# Design review: an antibody Fv against an ArsR/SmtB family transcription factor

The site on this target, an ArsR/SmtB family transcription factor from the Rhizobium/Agrobacterium group, posed a problem of mixed chemistry. Helical leucines and alanines lay beside loops and strands in which acidic and basic side chains were interspersed. A binder had to cover nonpolar surface while accommodating charges of both signs.

Target sequence: MRDFTFHPKNASALLNLLAHPARLRVLELVSETEWDVNSLATAVGLKQSALSQHLKKLRDAELVETRRDRQTVLYFCRQEAVGKILKTLRALAHLQGEKRFRRD

Starting Fv: VH: QVQLQQSGPRLVRPSQTLSLTCAISGDSVDGQFRRWSWIRQSPSRGLEWLGRTFFVFFWNNDYAVSVKSRITVNPDTSRNQFTLQLNSVTPEDTALYYCARSSRNEEQFGEPFDYWGQGTLVTVSS VL: QSALTQPASVSGSPGQSITISCTGTSSDIKYHDDFSWYQQHPDKAPKVLLYEVNQRPSGVSSRFSGSKSGNTASLTISGLQAEDQADYHCSSRLNKKEWVFGGGTKLTVL

Backbone model:
């Protein structure tokens, strides 16, 4: 067992990195499949320059990786923590919908 | 300047656990962009990557599917080392075991194994 | 078997150029440019010669060069020397979280 205790500093650093709507959307997309920067910018609704700044933050933190496919650079995320956080956030949103329906 | 020094027993009986240690000098086991792997070599299968440990916000592991049920790779920051444990060994686990560092920077797409330990020949037999 | 196929052996004379191939057998490898080459002398650990298909680490001779076409990566050794006699391994990172190595190629300098 690598870690017996919760490390608030490390968890806070990760959550701070995810604390932006664009970065959450980017991570959702690149966790499911690989994306080139142009297609990703369109899907997120950002100018390519703004997306590139977010991608740099994610790459520097090692949450997003790149590979080359012929002449195209593809972005992806393979970090289990990101997938688990996104799954939890979707579950909480679904729970809110269930709670709201029951109150009606 | 980076050196990886291996240690551990060279003879292991079938069904027991193979345990090896890789001590790191000139680098840190929790270093950014660093990945710490175990790779083994046998005449019948050549080089095989077994698994790795690395720190990104917390400790992470990746393991080869072929050994995933039996392998553990653990870091030890206080001793600046990482270990291999391979459970339930058979004679097919007889091999020369290497620890290795892989690394990339922000500008690289590749992640070569740029530093290797000296190798430990482990024999699994009765 | 291995997802990367290399010839078992190649040979050449001093001063010649030789090429060692490494062919991926899966679609995941075909479009991946994270190929590396390692040289291994007897009783020594492997030493990286090339990464990202054709990038040489500091201290590796320019006699070693790499290329890739489709799913086949190639290592070329120009100006073959006696000390080039060794085993050569290719590797690729699968798009998942694993690495794969070719079976290795024994180079004999005649």
């Amino acid at each position: 067992m690598r870690d017996f205790t919760f490390h608030p500093k490390n968890a806070s650093a990760l959550l701070n990195l995810l604390a932006h709507p664009a970065r959450l959307r980017v991570l959702e997309l690149v966790s499911e499949t690989e994306w080139d920067v142009n297609s990703l910018a369109t899907a997120v609704g950002l100018k390519q320059s703004a997306l590139s700044q977010h991608l740099k933050k994610l790459r520097d933190a090692e949450l997003v990786e790149t590979r080359r496919d012929r002449q195209t650079v593809l972005y992806f995320c393979r970090q289990e923590a990101v997938g688990k956080i996104l799954k939890t956030l979707r579950a909480l949103a679904h729970l809110q919908g269930e709670k709201r329906f029951r109150r009606d | 300047q980076v050196q990886l020094q291996q240690s551990g027993p060279r003879l292991v009986r079938p069904s027991q656990t193979l345990s090896l240690t890789c001590a790191i000098s000139g680098d840190s086991v929790d270093g950014q962009f660093r990945r710490w792997s175990w790779i083994r070599q046998s005449p019948s299968r050549g080089l095989e990557w077994l698994g790795r440990t690395f720190f990104v916000f917390f400790w992470n592991n990746d393991y080869a599917v072929s050994v995933k049920s039996r392998i553990t790779v653990n870091p030890d920051t206080s001793r600046n080392q990482f270990t291999l444990q391979l459970n339930s060994v058979t004679p097919e686990d007889t091999a020369l075991y290497y620890c290795a560092r892989s690394s990339r920077n922000e500008e690289q797409f590749g992640e070569p194994f740029d530093y290797w330990g000296q190798g430990t020949l482990v024999t699994v037999s009765s | 078997q291995s997802a990367l196929t290399q010839p078992a052996s190649v040979s050449g004379s001093p001063g010649q150029s030789i090429t060692i191939s490494c062919t991926g057998t899966s679609s995941d490898i075909k479009y991946h440019d994270d190929f590396s080459w390692y040289q291994q002398h007897p009783d020594k650990a492997p030493k990286v010669l090339l990464y990202e298909v054709n990038q040489r680490p500091s201290g590796v001779s320019s006699r070693f060069s790499g290329s890739k076409s489709g799913n086949t990566a190639s290592l070329t050794i120009s100006g073959l020397q006696a000390e080039d006699q060794a085993d050569y391994h290719c590797s690729s990172r699968l798009n998942k979280k694993e690495w794969v190595f070719g079976g290795g190629t024994k180079l004999t300098v005649l």

No experiment stands behind the structures or the binding outcomes described here; both are predictions. Residues are numbered sequentially along each chain rather than by an antibody scheme. Binder residues carry the prefix VH or VL, and all others belong to the target.

In the starting model, CDR-H1 faced target D60 and E62, while CDR-H2 covered the nonpolar patch around target L14. VH F109, VL Y31 and VL D33 lay along the stretch from target T66 to V73. Each mutant was made from the best design so far, the incumbent, and compared with it.

## VH F55S

VH F55S was predicted to leave the binder about as potent as the incumbent. The CDR-H2 phenylalanine had only grazed target N10 and E62, and serine kept just the marginal contact with E62. Elsewhere, VH N60 gained a hydrogen bond to target Q79, VH D62 formed a salt bridge with target R78, and VL K96 settled against target F76. These additions brought no net benefit, and the ring appeared dispensable. The starting design remained the incumbent.

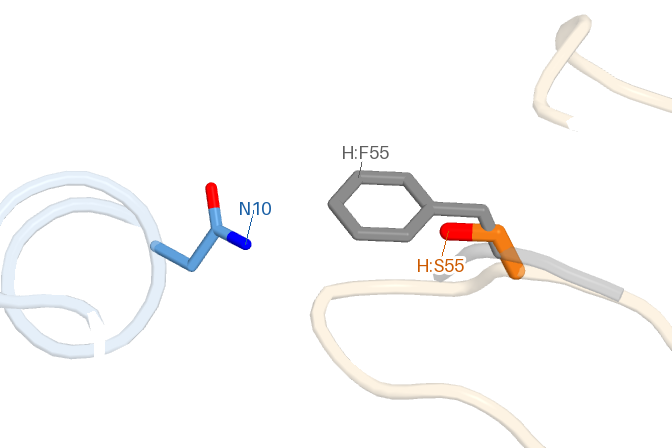
VH F55S is shown with the old side chain in gray, the new one in orange and target N10 in blue. Here and below, any dashes link polar atoms that lie close in one sampled model; only those that persist from model to model count as bonds in the text.

## VH R35L

As far as predicted binding went, VH R35L was severely detrimental. The CDR-H1 arginine had formed a salt bridge with E62, in a target loop, and leucine could offer that carboxylate neither charge nor a side-chain hydrogen bond. Loss of the pair was the likely cause, although the mutant could not be placed reliably on the target and its contacts were unknown. The arginine stayed.

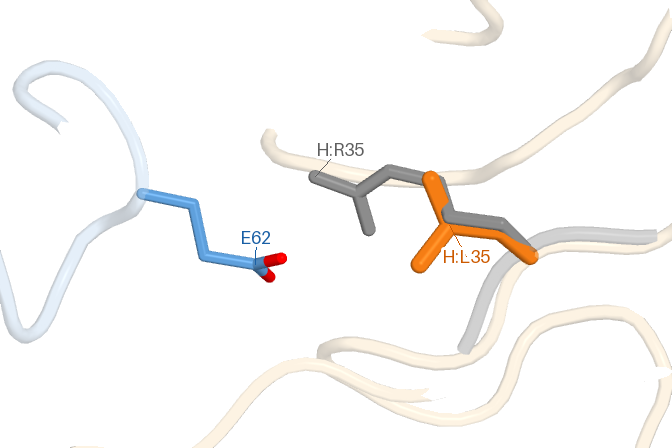
VH R35L is shown beside target E62, with the mutant laid onto the earlier design's pose.

## VH F58D

VH F58D was expected to lower affinity sharply. This CDR-H2 phenylalanine had rested against target L14 and A81, both nonpolar residues in helices. The mutant yielded no trustworthy binding geometry, so any explanation had to come from the old contacts. Aspartate probably gave up the hydrophobic packing and introduced a charge that would be costly to strip of water in such surroundings. The mutation was dropped.

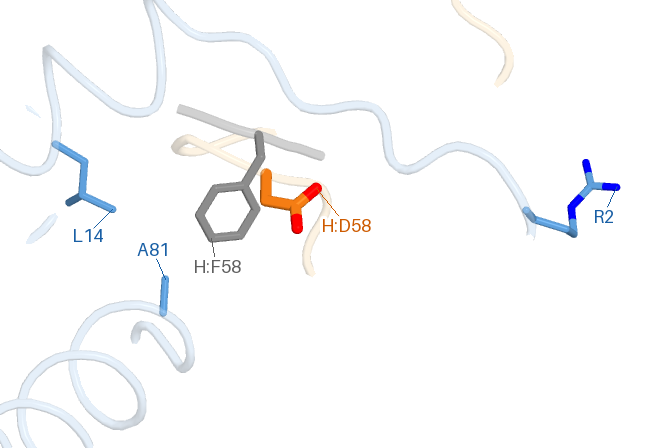
VH F58D is shown with target R2, L14 and A81.

## VH F33Y

The modeled complex suggested that VH F33Y made little difference to binding. In CDR-H1, the phenylalanine had lain against target D60 and E62 while its backbone hydrogen-bonded to E62. Tyrosine preserved both interactions with E62 and made a hydrogen bond to the backbone of D60. A hydroxyl group gives up bonds to water on entering an interface, which may explain why the exchange came out even. The incumbent was unchanged.

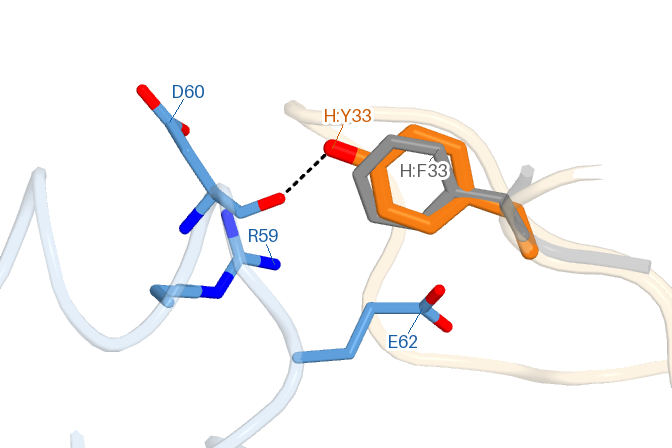
VH F33Y is shown with target R59, D60 and E62.

## VH V56L

For VH V56L, the predicted call was reduced binding. The CDR-H2 valine had sat against target E62, and the longer leucine reached target Q79 as well. Its neighbor VH F57, however, lost contact with target A61. The extra bulk may have nudged that ring out of its best fit on the nonpolar patch, a cost that touching a polar glutamine did not repay. Valine was retained.

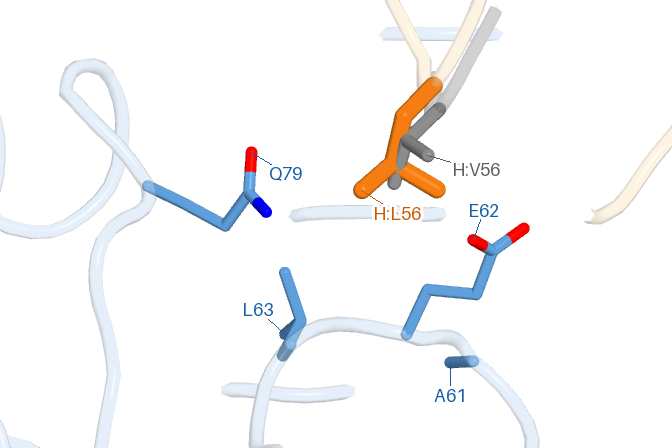
VH V56L is shown with target A61, E62, L63 and Q79.

## VH E106P

The VH E106P form was predicted to grip the target more tightly. The CDR-H3 glutamate had held its negative charge close to target D60, whereas the uncharged proline only brushed R59 and D60. Relief of repulsion was the simplest explanation, and proline may also have stiffened the loop.

VH D62 gained a salt bridge with target R78, and VL K96 came to rest on target F76. Both contacts had also appeared with VH F55S without improving it, so they were less persuasive as the cause. VH E106P was carried forward in the new incumbent.

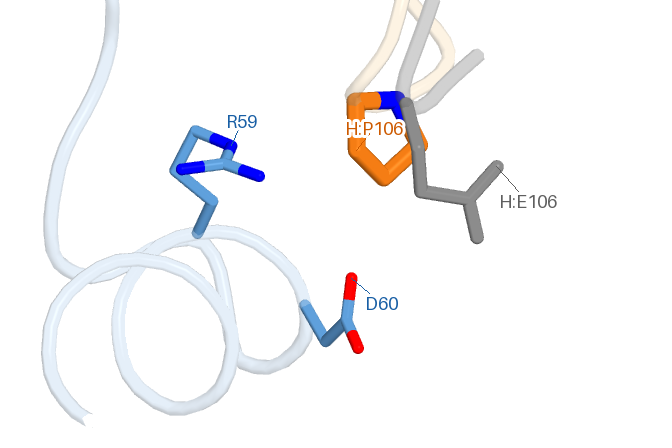
VH E106P is shown with target R59 and D60.

## VL K97Y

By prediction, VL K97Y rendered the binder more potent than the incumbent. The CDR-L3 lysine had scarcely reached target R78, a residue of the same charge, while tyrosine packed against it. An aromatic ring suits the flat guanidinium group and aliphatic stem of arginine, so the mutation plausibly replaced mild repulsion with useful contact.

VL R93 also gained a salt bridge with target E65. Meanwhile, VH F58 lost a contact with target A11, and VL K96 lost a backbone hydrogen bond to R78. VL K97Y joined VH E106P in the incumbent.

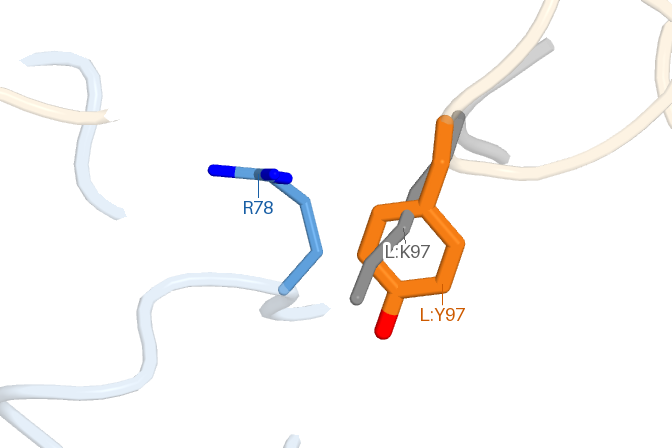
VL K97Y is shown with target R78.

## VH R35G

In terms of computed binding, VH R35G was detrimental. Glycine gave up the salt bridge with target E62 and made no lasting contact of its own. VH F55 also came away from target N10, as did VH P106 from target R59, and VL R93 left target E65 to sit near the like-charged R78. New hydrogen bonds from VL K96 to target C77 and R78 did not compensate. As with leucine, the missing charge pair seemed the root of the loss, though the penalty was smaller. The incumbent stood.

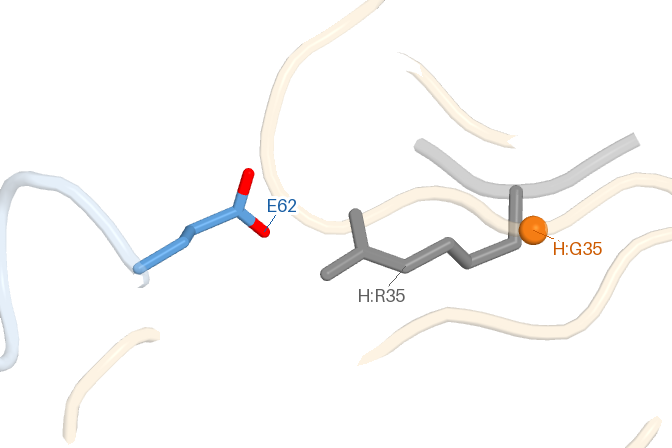
VH R35G is shown with target E62.

## VL I29V

VL I29V was expected to leave affinity essentially intact. Neither isoleucine nor valine at this CDR-L1 position made persistent contact with the target. Removing one carbon preserved a branched, nonpolar side chain, which the loop apparently tolerated. The mutation was not adopted.

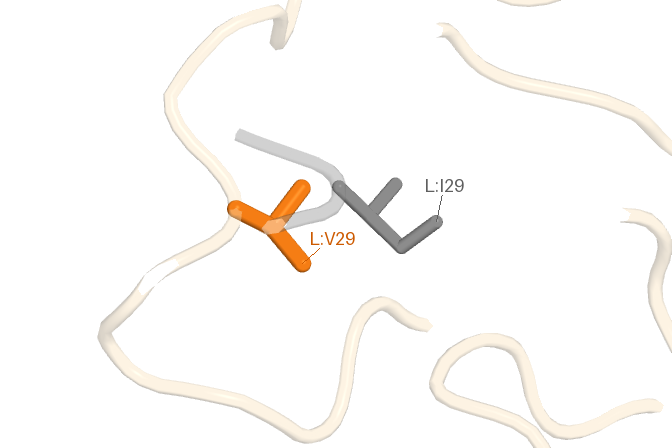
VL I29V is shown with no target residue close enough to be drawn.

## VH R35V

The modeled complex suggested that VH R35V greatly loosened binding. Valine did not engage the target, the salt bridge with E62 disappeared, and VH F55 lost contact with target N10. VH R104 took up E62 through a salt bridge and a hydrogen bond to its backbone, but also came near the positive charge of target R78.

A replacement arginine from CDR-H3 therefore did not rescue the mutant. All three substitutions at VH R35 pointed to the value of the original pair, although the contacts did not establish why glycine cost the least. The incumbent was kept.

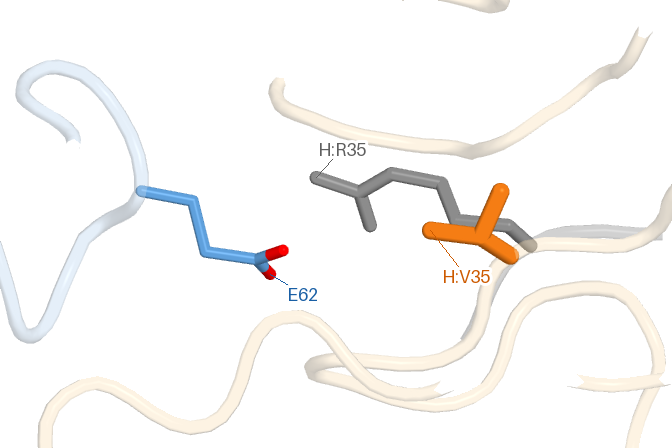
VH R35V is shown with target E62.

## VH Q32K

The prediction for VH Q32K was enhanced binding. Both glutamine and lysine at this CDR-H1 position hydrogen-bonded to the backbone of target D60. Elsewhere, VH F58 regained target A11 and VH F55 lost target N10. Those contacts alone did not explain the gain. Lysine may have helped by bringing positive charge toward the acidic D60 and E62 while preserving the hydrogen bond. The incumbent now carried VH Q32K, VH E106P and VL K97Y.

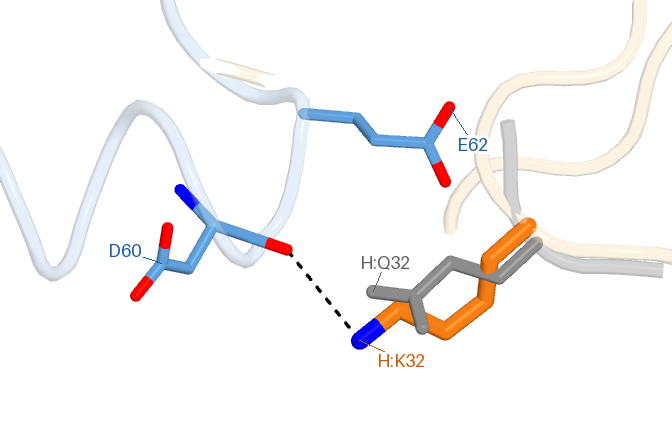
VH Q32K is shown with target D60 and E62.

## VH N61L

The VH N61L form was modeled as gripping the target about as tightly as the incumbent. The CDR-H2 asparagine had been at the very edge of contact with target R78, and leucine found no stable partner. The adjacent VH N60 gained a hydrogen bond to R78 without evident benefit. The position seemed peripheral, and the mutation was set aside.

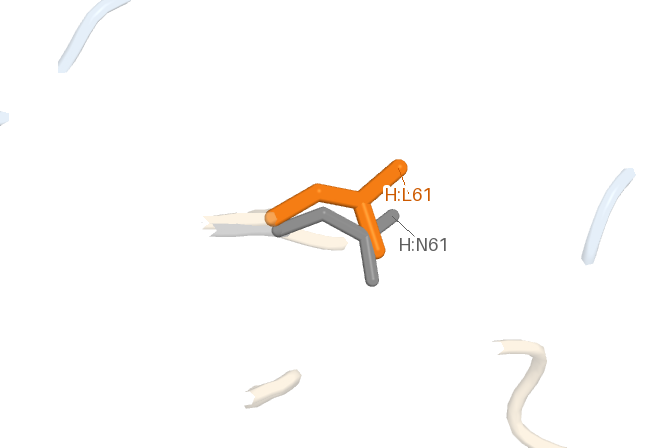
VH N61L is shown with no target residue near enough to be drawn.

## VH E107D

VH E107D left the binder about equally potent in the prediction. The CDR-H3 glutamate had made no consistent target contact, whereas the shorter aspartate formed a salt bridge with target R59. At the same time, VL K30 lost its backbone hydrogen bond to target R67, VL Y31 came off target F76, and VL D33 lost its hydrogen bond to the backbone of target R70. The gain on VH may have been offset by these losses on VL. Glutamate was retained.

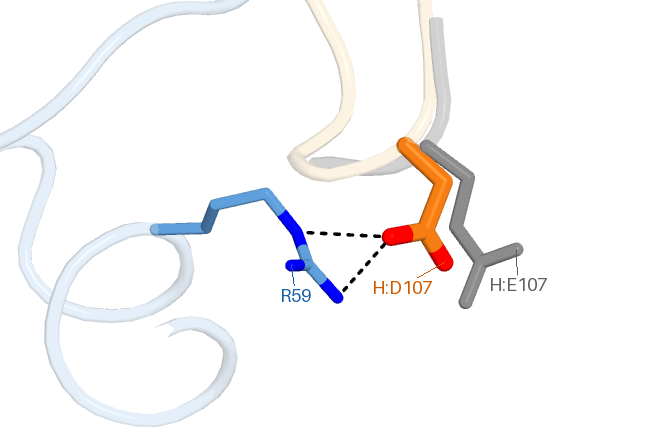
VH E107D is shown with target R59.

## VH V29I

As far as predicted binding went, VH V29I was neutral. This CDR-H1 residue had no sustained contact with the target before or after the mutation. The added carbon presumably changed little on the binding surface, and the incumbent stayed as it was.

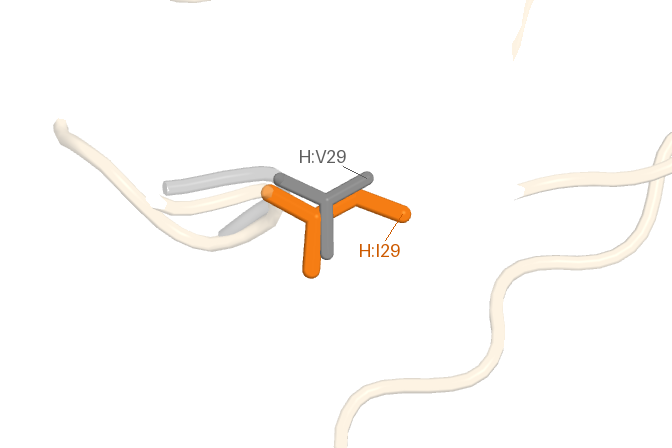
VH V29I is shown with no target residue close enough to appear.

## VL R93Y

VL R93Y was expected to lower affinity. The CDR-L3 arginine had formed a salt bridge with E65, on a target strand. Tyrosine instead lay against target R78 and hydrogen-bonded to it, and the surrounding contacts rearranged. R78 lost its packing with VH F54 and its salt bridge with VH D62, gained a salt bridge with VH E111 and a hydrogen bond to the VL K96 backbone, and came close to the like-charged VH R104. VL Y31 also lost target F76.

Unlike VL K97Y, this mutation sacrificed an existing charge pair, and it appeared to displace partners that R78 already had. It was not carried forward.

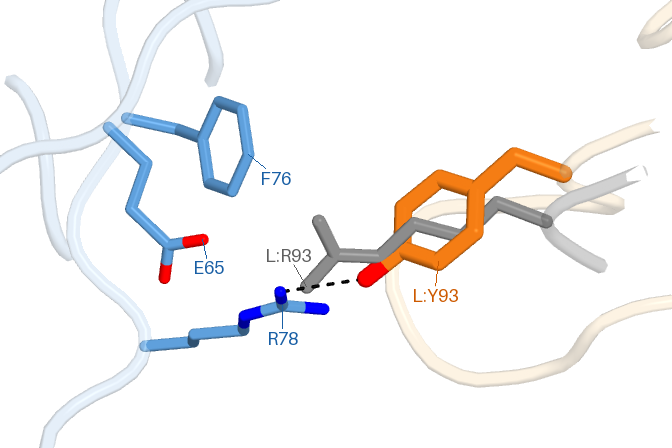
VL R93Y is shown with target E65, F76 and R78.

## VL D28T

The modeled complex suggested that VL D28T did not appreciably change binding. Neither residue at this CDR-L1 position engaged the target in any lasting way. The carboxylate was probably too remote for its removal to matter, in contrast to that of VH E106. The mutation was not kept.

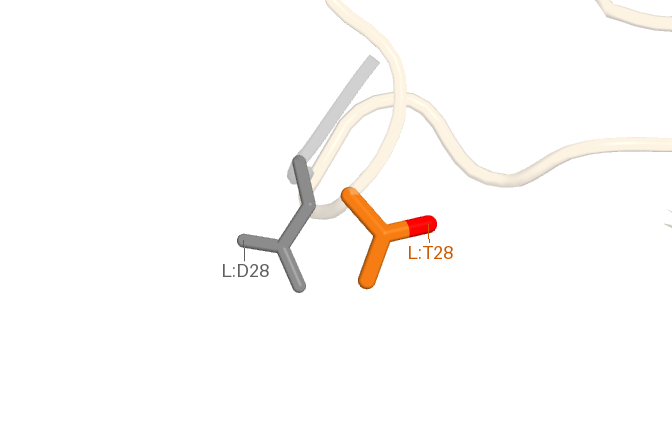
VL D28T is shown with no target residue near enough to appear.

## The resulting design: VH Q32K, VH E106P and VL K97Y

The best design overall carried these three mutations. It was predicted to bind far better than the starting Fv, and its interface was modeled with confidence.

Final Fv: VH: QVQLQQSGPRLVRPSQTLSLTCAISGDSVDGKFRRWSWIRQSPSRGLEWLGRTFFVFFWNNDYAVSVKSRITVNPDTSRNQFTLQLNSVTPEDTALYYCARSSRNPEQFGEPFDYWGQGTLVTVSS VL: QSALTQPASVSGSPGQSITISCTGTSSDIKYHDDFSWYQQHPDKAPKVLLYEVNQRPSGVSSRFSGSKSGNTASLTISGLQAEDQADYHCSSRLNKYEWVFGGGTKLTVL

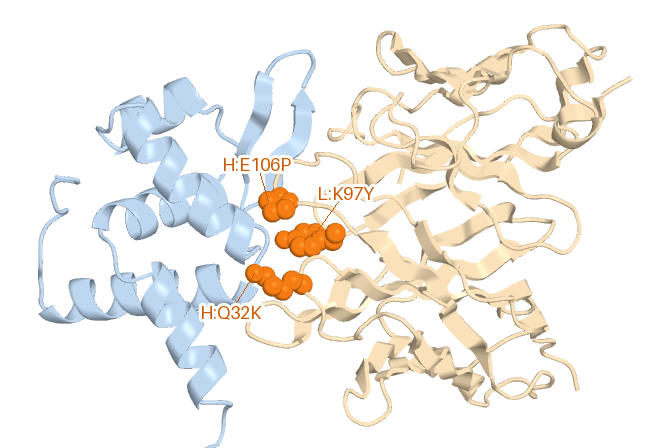
The whole final complex is shown with the target in pale blue, the binder in pale orange and the side chains that differ from the start as orange spheres.

## What the target wanted from a binder

Opposite target D60 and E62, the predictions favored positive charge: arginine at VH 35 above all, and lysine at VH 32. Either phenylalanine or tyrosine served at VH 33, and the uncharged proline was preferred to glutamate at VH 106. Target E65 was paired with VL R93 and VH R104. Target R78 was met by aromatic rings at VL Y97 and VH F54 and by a carboxylate at VH D62.

On the nonpolar patch around target L14, the favored design kept VH F57 and VH F58, with the compact VH V56 beside them. VH F109 and CDR-L1 covered the strand surface around target R67 and R68. VH F57 and VH F109 were never mutated, so the case for them rested on modeled contacts alone.

The predictions argued against an acid near target D60 or on the nonpolar patch, against extra bulk at VH 56, and against giving up the salt bridges of VH R35 and VL R93. Mutations away from the interface offered no predicted gain, and a new contact was not enough by itself, particularly when established ones were lost.